# Designing a minibinder for human RNA-binding protein 39

Target sequence: MIDNLTPEERDARTVFCMQLAARIRPRDLEEFFSTVGKVRDVRMISDRNSRRSKGIAYVEFVDVSSVPLAIGLTGQRVLGVPIIVQASQAEKNRAAA

Starting minibinder: GAIERIRNAKSPEEALEIFRRYLENPDEYPGEDPEDVLVALFDVLSPDLPKLMFEAMSLFHRYELRRAAQ

Modelled complex:
Amino acid sequence: MIDNLTPEERDARTVFCMQLAARIRPRDLEEFFSTVGKVRDVRMISDRNSRRSKGIAYVEFVDVSSVPLAIGLTGQRVLGVPIIVQASQAEKNRAAA
Amino acid sequence: GAIERIRNAKSPEEALEIFRRYLENPDEYPGEDPEDVLVALFDVLSPDLPKLMFEAMSLFHRYELRRAAQ
């Protein structure tokens, strides 16, 4: 693979999602966020024992420009539930400057 | 291990600090997977503590990115 972004570059392209619907799938997030940019990866956090989603995911975009647009989607509904979207710590610090 | 210490923490802030220190040297607890430790931490943190939850997400994300780069 020739796609060798540094950890800092990947972090800058990543948003954190909370308050996700219990039945949400990675495909649901990819389709939703595709409105603001191409999605490179979706990582869902699940409890292995219960197999329940923790309502938490990371979404990495191809382009860093998608991140502020994705944050603006906070409060929009996915599977009927309003989601919370925040930048990673590195992007949040950069945006605050 | 780290999961038991997190579950027995006296406060959500203590639980987060235990997680932070665990991620500095996860090999100290070789029978535990960092993602499972994160899940246990989220059970202790509630949605009413979003600042702590986002900090936990940030710590785990940075840990995973550094590990993947190696």

All structures and binding outcomes here come from computation, not from experiment.

## Helix 4 and the target's strands

The first mutant changes binder phenylalanine 54 to serine, methionine 57 to valine and phenylalanine 60 to leucine. Together the original residues cover target Phe16, Met18, Ile56, Tyr58 and Gln86. The mutant underperforms badly in silico, and no reliable bound structure emerges. Shrinking these side chains at once probably removes too much hydrophobic packing.

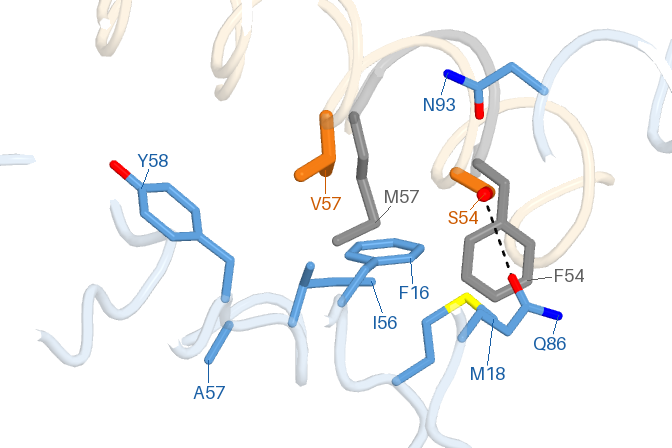
Binder methionine 57 to valine and phenylalanine 54 to serine near target Phe16, Met18 and Tyr58, with old side chains gray, new ones orange and target residues blue. Only one of the repeated predictions is pictured each time, with dashes for its possible hydrogen bonds; the discussion ignores those that don't recur across predictions.

## Helices 3 and 4 and the acidic loop

Next, binder phenylalanine 42, which rests on target Ile56, goes to isoleucine, and glutamate 55, which has no steady partner, to alanine. The calculation favors the pair, and it becomes the working design. Ile42 touches target Lys54 as well as Ile56, so the branched chain may fit better, though Ala55 could also contribute.

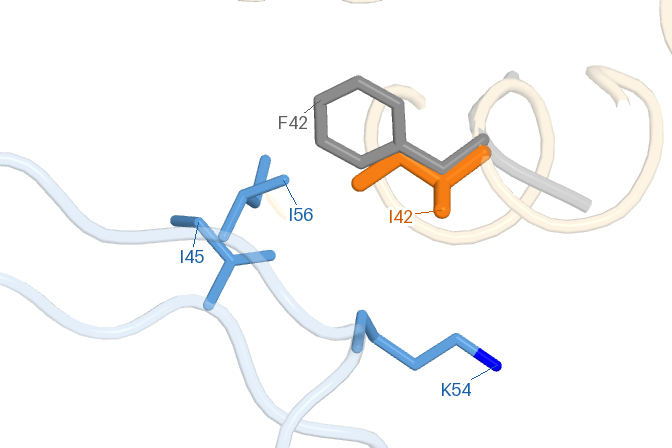
Binder phenylalanine 42 to isoleucine, with target Ile45, Lys54 and Ile56.

Binder aspartates 33 and 36 form salt bridges with target Arg48, while Leu65 lies against target Pro7, Arg10 and Asp11. Changing aspartate 33 to asparagine, aspartate 36 to tyrosine and leucine 65 to alanine is expected to reduce affinity sharply. Both bridges disappear and Ala65 reaches only Pro7, so lost charge pairing and lost packing are both plausible causes.

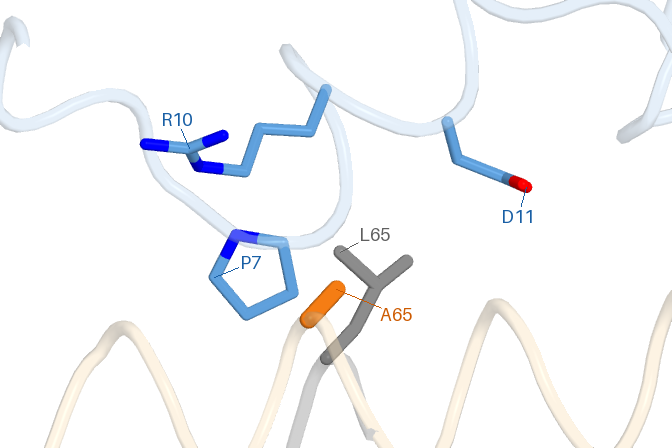
Binder leucine 65 to alanine, with target Pro7, Arg10 and Asp11.

The next mutant takes binder isoleucine 42 to glutamine, histidine 61 to tyrosine and alanine 69, beside target Pro7, to leucine. His61 hydrogen-bonds to target Asp11 and sits on Thr14, Phe16 and Tyr58. The ranking is about level, and the working design stays. Tyr61 keeps that packing and bonds to Thr14 instead, while Gln42 bonds to the target's Lys54 backbone. The replacements seem to do equivalent jobs.

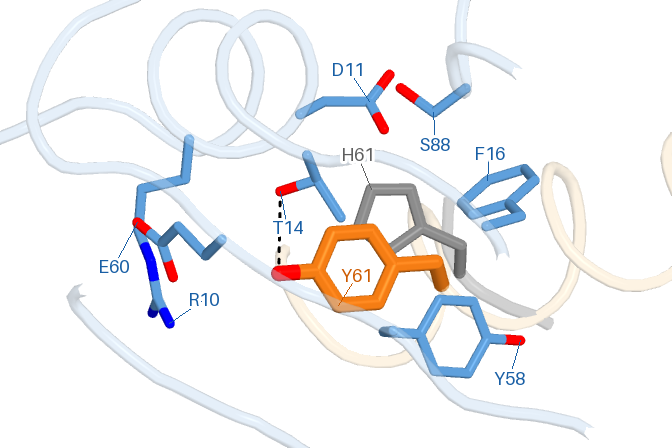
Binder histidine 61 to tyrosine, with target Asp11, Thr14, Phe16 and Tyr58.

Binder leucine 38, in contact with target Ile45, now becomes valine, and phenylalanine 60, against target Arg43 and Tyr58, becomes tyrosine. This mutant ranks worse. Tyr60 still meets Tyr58, but Val38 appears too short to reach Ile45, and binder Glu35 loses its salt bridge to Arg43.

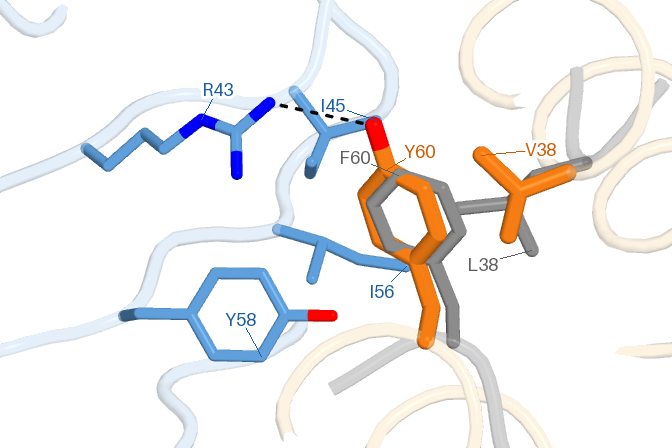
Binder phenylalanine 60 to tyrosine and leucine 38 to valine, with target Arg43, Ile45 and Tyr58.

Binder aspartate 33 to asparagine returns, with methionine 53 to phenylalanine and leucine 65 to lysine. Met53 touches target Met18 and Ile56; the others face Arg48 and the Pro7 helix. Binding is predicted to weaken. Asn33 gives up its salt bridge and Phe53 keeps only Met18. Lys65 pairs with target Glu60 but brings positive charge near Arg10, which may offset that gain.

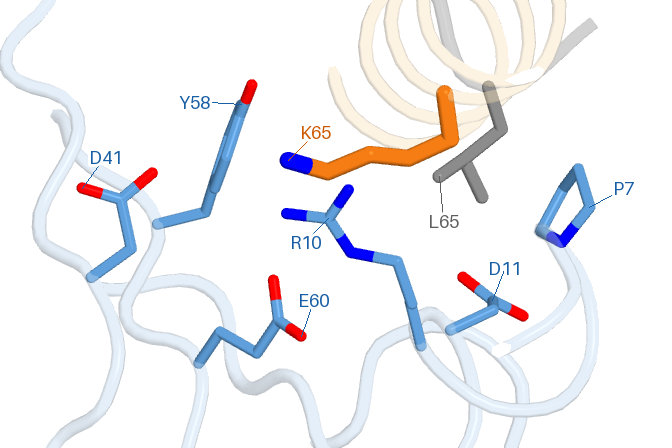
Binder leucine 65 to lysine, with target Pro7, Arg10 and Glu60.

## Around the target's Arg43

Binder phenylalanine 60 goes to leucine, arginine 62 to lysine and glutamate 64 to arginine. Phe60 leans on target Arg43 and Tyr58, Arg62 grazes Asp11 and Gln89, and Glu64 forms a salt bridge with Arg43. The mutant performs about equally in silico and is not kept. Leu60 only brushes Tyr58, and Arg64 sits against a like charge, so the contacts do not explain the tolerance.

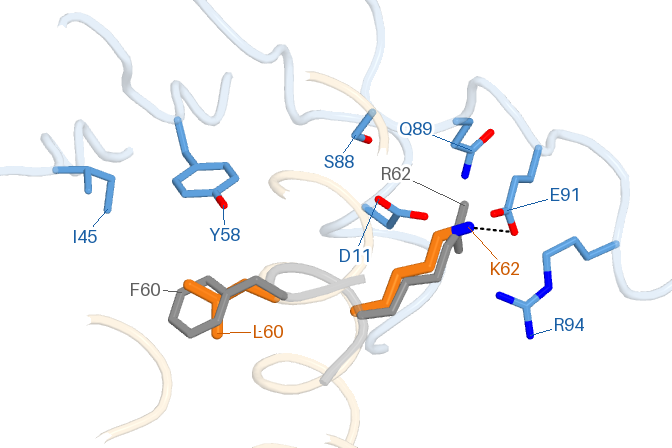
Binder phenylalanine 60 to leucine and arginine 62 to lysine, with target Asp11, Tyr58 and Ser88.

Binder Glu35 also pairs with target Arg43, and Val39 touches target Lys54. The mutations glutamate 35 to aspartate, valine 39 to isoleucine and glutamate 64 to glycine are together disfavored by the calculation. Asp35 switches to Arg48, Ile39 makes only glancing contacts and Gly64 has no partner. Leaving Arg43 without either acid is a likely cost.

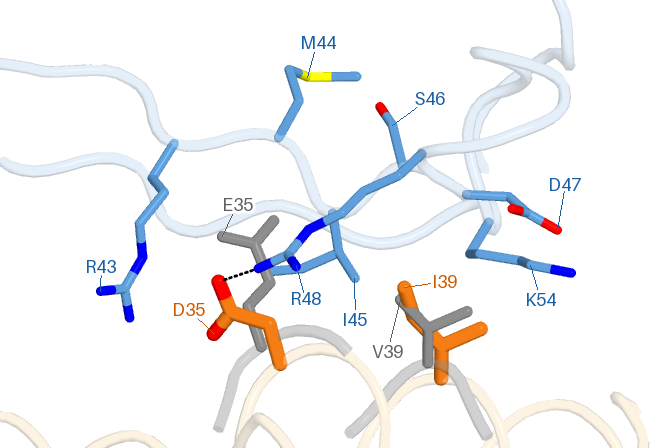
Binder glutamate 35 to aspartate and valine 39 to isoleucine, with target Arg43, Arg48 and Lys54.

## The patches around Ile45 and Phe16

Binder leucine 38, on target Ile45, goes to threonine, and histidine 61, over target Thr14, Phe16 and Tyr58, also goes to threonine. The result ranks far worse. Thr38 loses Ile45, binder Glu35 again leaves Arg43, and Thr61 retains only Phe16. Threonine is probably too small for one or both sites.

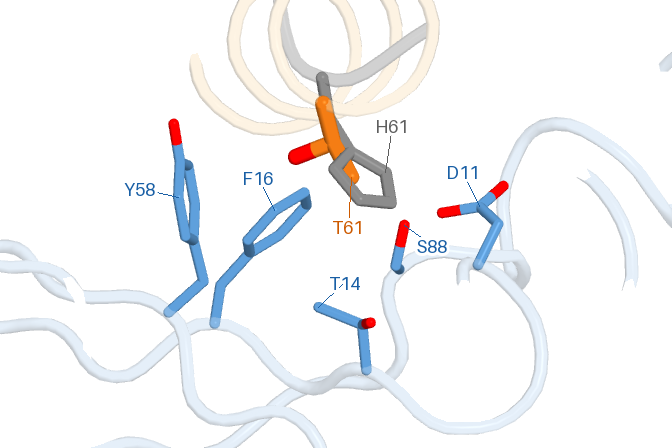
Binder histidine 61 to threonine, with target Asp11, Thr14, Phe16 and Tyr58.

Another mutant changes binder glutamate 35 to lysine and glutamate 64 to phenylalanine, both partners of target Arg43, plus methionine 57 to leucine. Met57 nestles among target Phe16, Met18, Ile56 and Tyr58. The mutant underperforms in silico. Leu57 preserves those contacts, including a backbone hydrogen bond to Tyr58, so suspicion falls on Arg43 again losing both salt bridges.

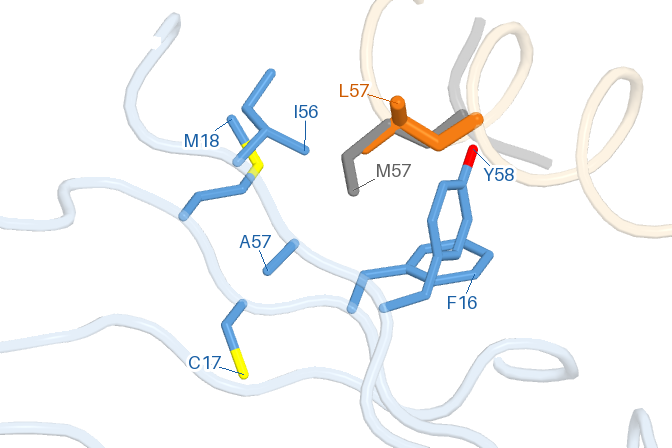
Binder methionine 57 to leucine, with target Phe16, Met18, Ile56 and Tyr58.

Now binder methionine 53 becomes tryptophan, phenylalanine 54 asparagine and glutamate 64 leucine. The first two share target Met18, Phe54 also covers Phe16 and Gln86, and Glu64 pairs with Arg43. Predicted affinity is essentially unchanged, so the working design stands. Trp53 spreads onto Phe16, Leu64 lies against Arg43 and Tyr58, and Asn54 hydrogen-bonds to target Gln86 and the backbone of Ala87 and Gln89. These gains may balance the lost ring and charge.

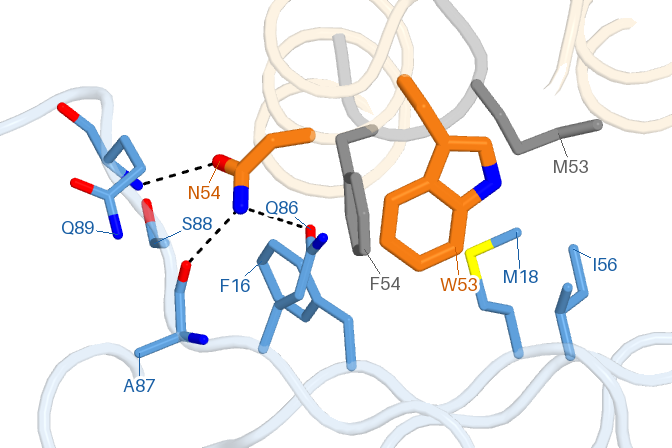
Binder phenylalanine 54 to asparagine and methionine 53 to tryptophan, with target Phe16, Met18 and Gln86.

Binder phenylalanine 54 to glutamine and histidine 61 to glutamine alter residues that both touch target Phe16, and alanine 69 to isoleucine alters a neighbor of Pro7. The calculation disfavors this combination. Each glutamine finds a hydrogen bond, but Gln54 leaves Met18 and Gln61 leaves Phe16. With no tryptophan added this time, the lost packing may go uncompensated.

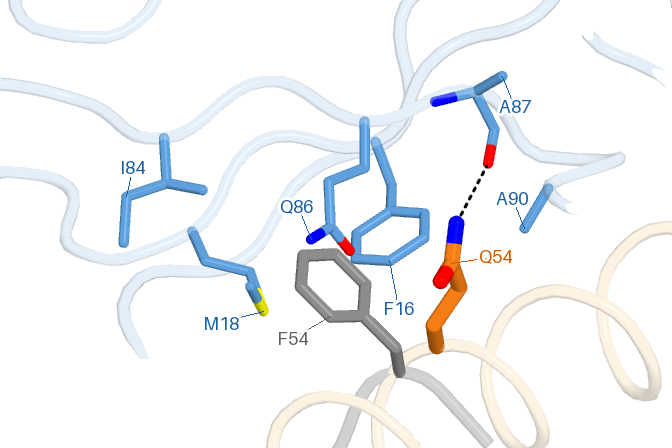
Binder phenylalanine 54 to glutamine, with target Phe16, Met18, Gln86 and Ala87.

The next mutations are binder glycine 31 to aspartate, leucine 38 to phenylalanine and serine 58 to glycine. Gly31 has no steady contact, Leu38 meets target Ile45, and Ser58 meets Phe16. This mutant is predicted to bind more tightly and becomes the working design. Phe38 spans target Ile45 and Ile56, while Asp31 stays unengaged and Gly58 only skims Phe16. Wider hydrophobic coverage is a plausible reason, although no mutant isolates it.

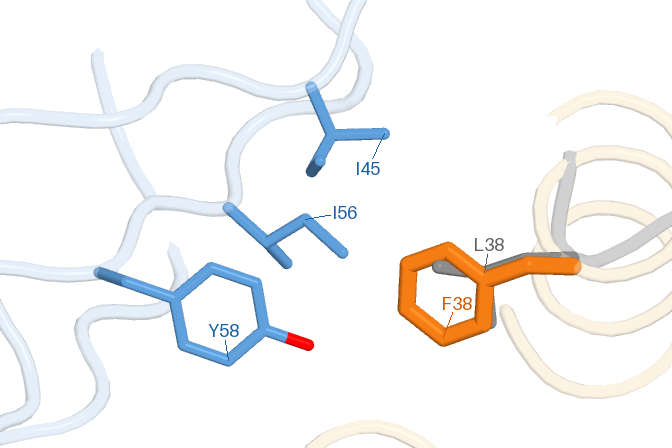
Binder leucine 38 to phenylalanine, with target Ile45, Ile56 and Tyr58.

## Beside the target's Tyr58

Binder aspartate 33, paired with target Arg48, goes to glutamate; serine 46, with no steady partner, to glycine; and phenylalanine 60, on target Tyr58, to histidine. The mutant ranks about the same and is set aside. His60 adds a hydrogen bond to Tyr58 while Glu33 loses the salt bridge, and the effects may cancel.

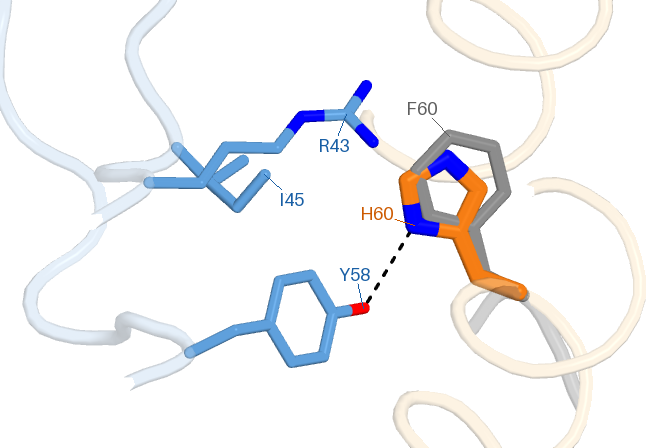
Binder phenylalanine 60 to histidine, with target Arg43, Ile45 and Tyr58.

Binder serine 46 to glycine and phenylalanine 60 to histidine are tried again, now with lysine 51 to glutamate. Of these, only Phe60 steadily touches the target, at Tyr58. The mutant outperforms the working design in silico and replaces it. His60 again packs against Tyr58 and bonds to it. The difference from the previous mutant could come from keeping binder Asp33 or from Glu51, although Glu51 makes no steady contact.

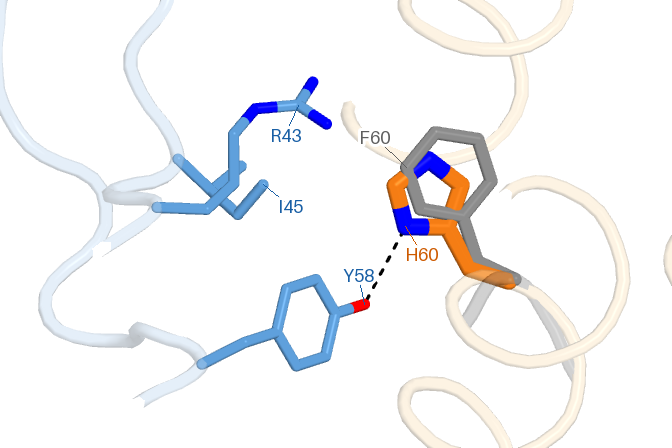
Binder phenylalanine 60 to histidine, beside target Tyr58, Arg43 and Ile45.

## Around Ile56 and Phe16

Binder isoleucine 42, against target Lys54 and Ile56, becomes methionine, and glycine 58, just within reach of Phe16, becomes alanine. The pair is expected to reduce affinity. Met42 keeps only Ile56, and Ala58 presses on Phe16. The contacts give no clear explanation, since earlier mutants shed the Lys54 contact without a net penalty.

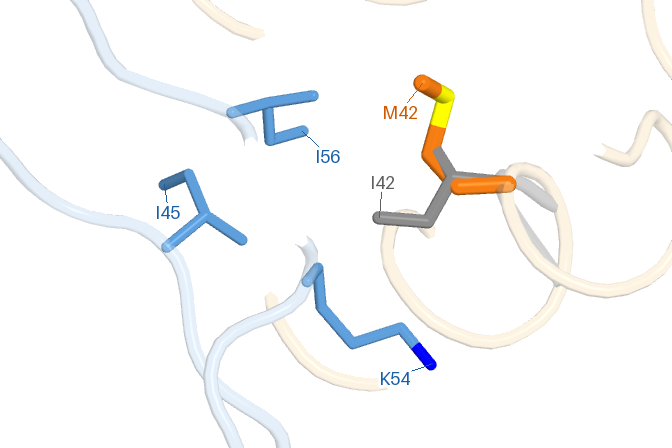
Binder isoleucine 42 to methionine, with target Ile45, Lys54 and Ile56.

Binder phenylalanine 38, spanning target Ile45 and Ile56, goes to arginine, and isoleucine 42, on Lys54 and Ile56, goes to leucine. The calculation strongly disfavors this mutant. Leu42 touches only Ile56. Arg38 leaves Ile56, approaches target Arg43 and hydrogen-bonds to Tyr58, which binder His60 no longer contacts. Positive charge on a hydrophobic patch beside an arginine is probably costly.

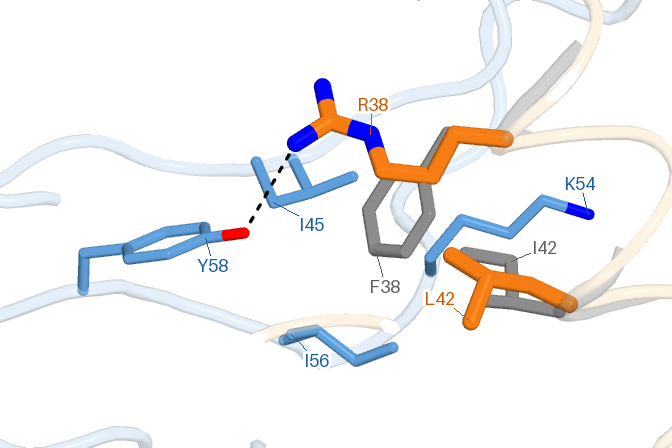
Binder phenylalanine 38 to arginine and isoleucine 42 to leucine, with target Ile45, Lys54, Ile56 and Tyr58.

## The whole interface

The best design carries Asp31, Phe38, Ile42, Gly46, Glu51, Ala55, Gly58 and His60. It ranks far better than the start, and its interface is predicted with confidence.

Its sequence: GAIERIRNAKSPEEALEIFRRYLENPDEYPDEDPEDVFVALIDVLGPDLPELMFAAMGLHHRYELRRAAQ

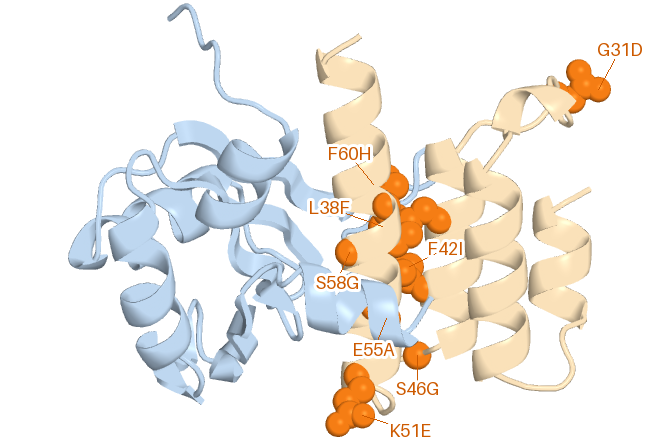
The final complex, with the target pale blue, the binder pale orange and side chains that differ from the start as orange spheres.

The predictions favor broad hydrophobic coverage of the target's strands. Binder Phe38 and Ile42 cover target Ile45 and Ile56, while binder Met53, Phe54 and Met57 cover the surface around Phe16 and Met18. Asparagine at binder position 54 is tolerated in a mutant that also has Trp53. Rings suit binder positions 60 and 61, with histidine at 60 able to bond to target Tyr58, and binder Leu65 supplies nonpolar packing near target Pro7.

Around this core, the calculations favor acids facing the target's basic residues: binder Asp33 and Asp36 at Arg48, and binder Glu35 at Arg43, where Glu64 appears more replaceable. Binder Asp43 also pairs with target Lys54, though it is never varied.

Because the mutations come in groups, the cautions are inferences. The predictions argue against short or positive side chains at binder position 38, non-aromatic replacements at 61, alanine or lysine at 65, shrinking 54, 57 and 60 together, and leaving target Arg43 or Arg48 without an acidic partner.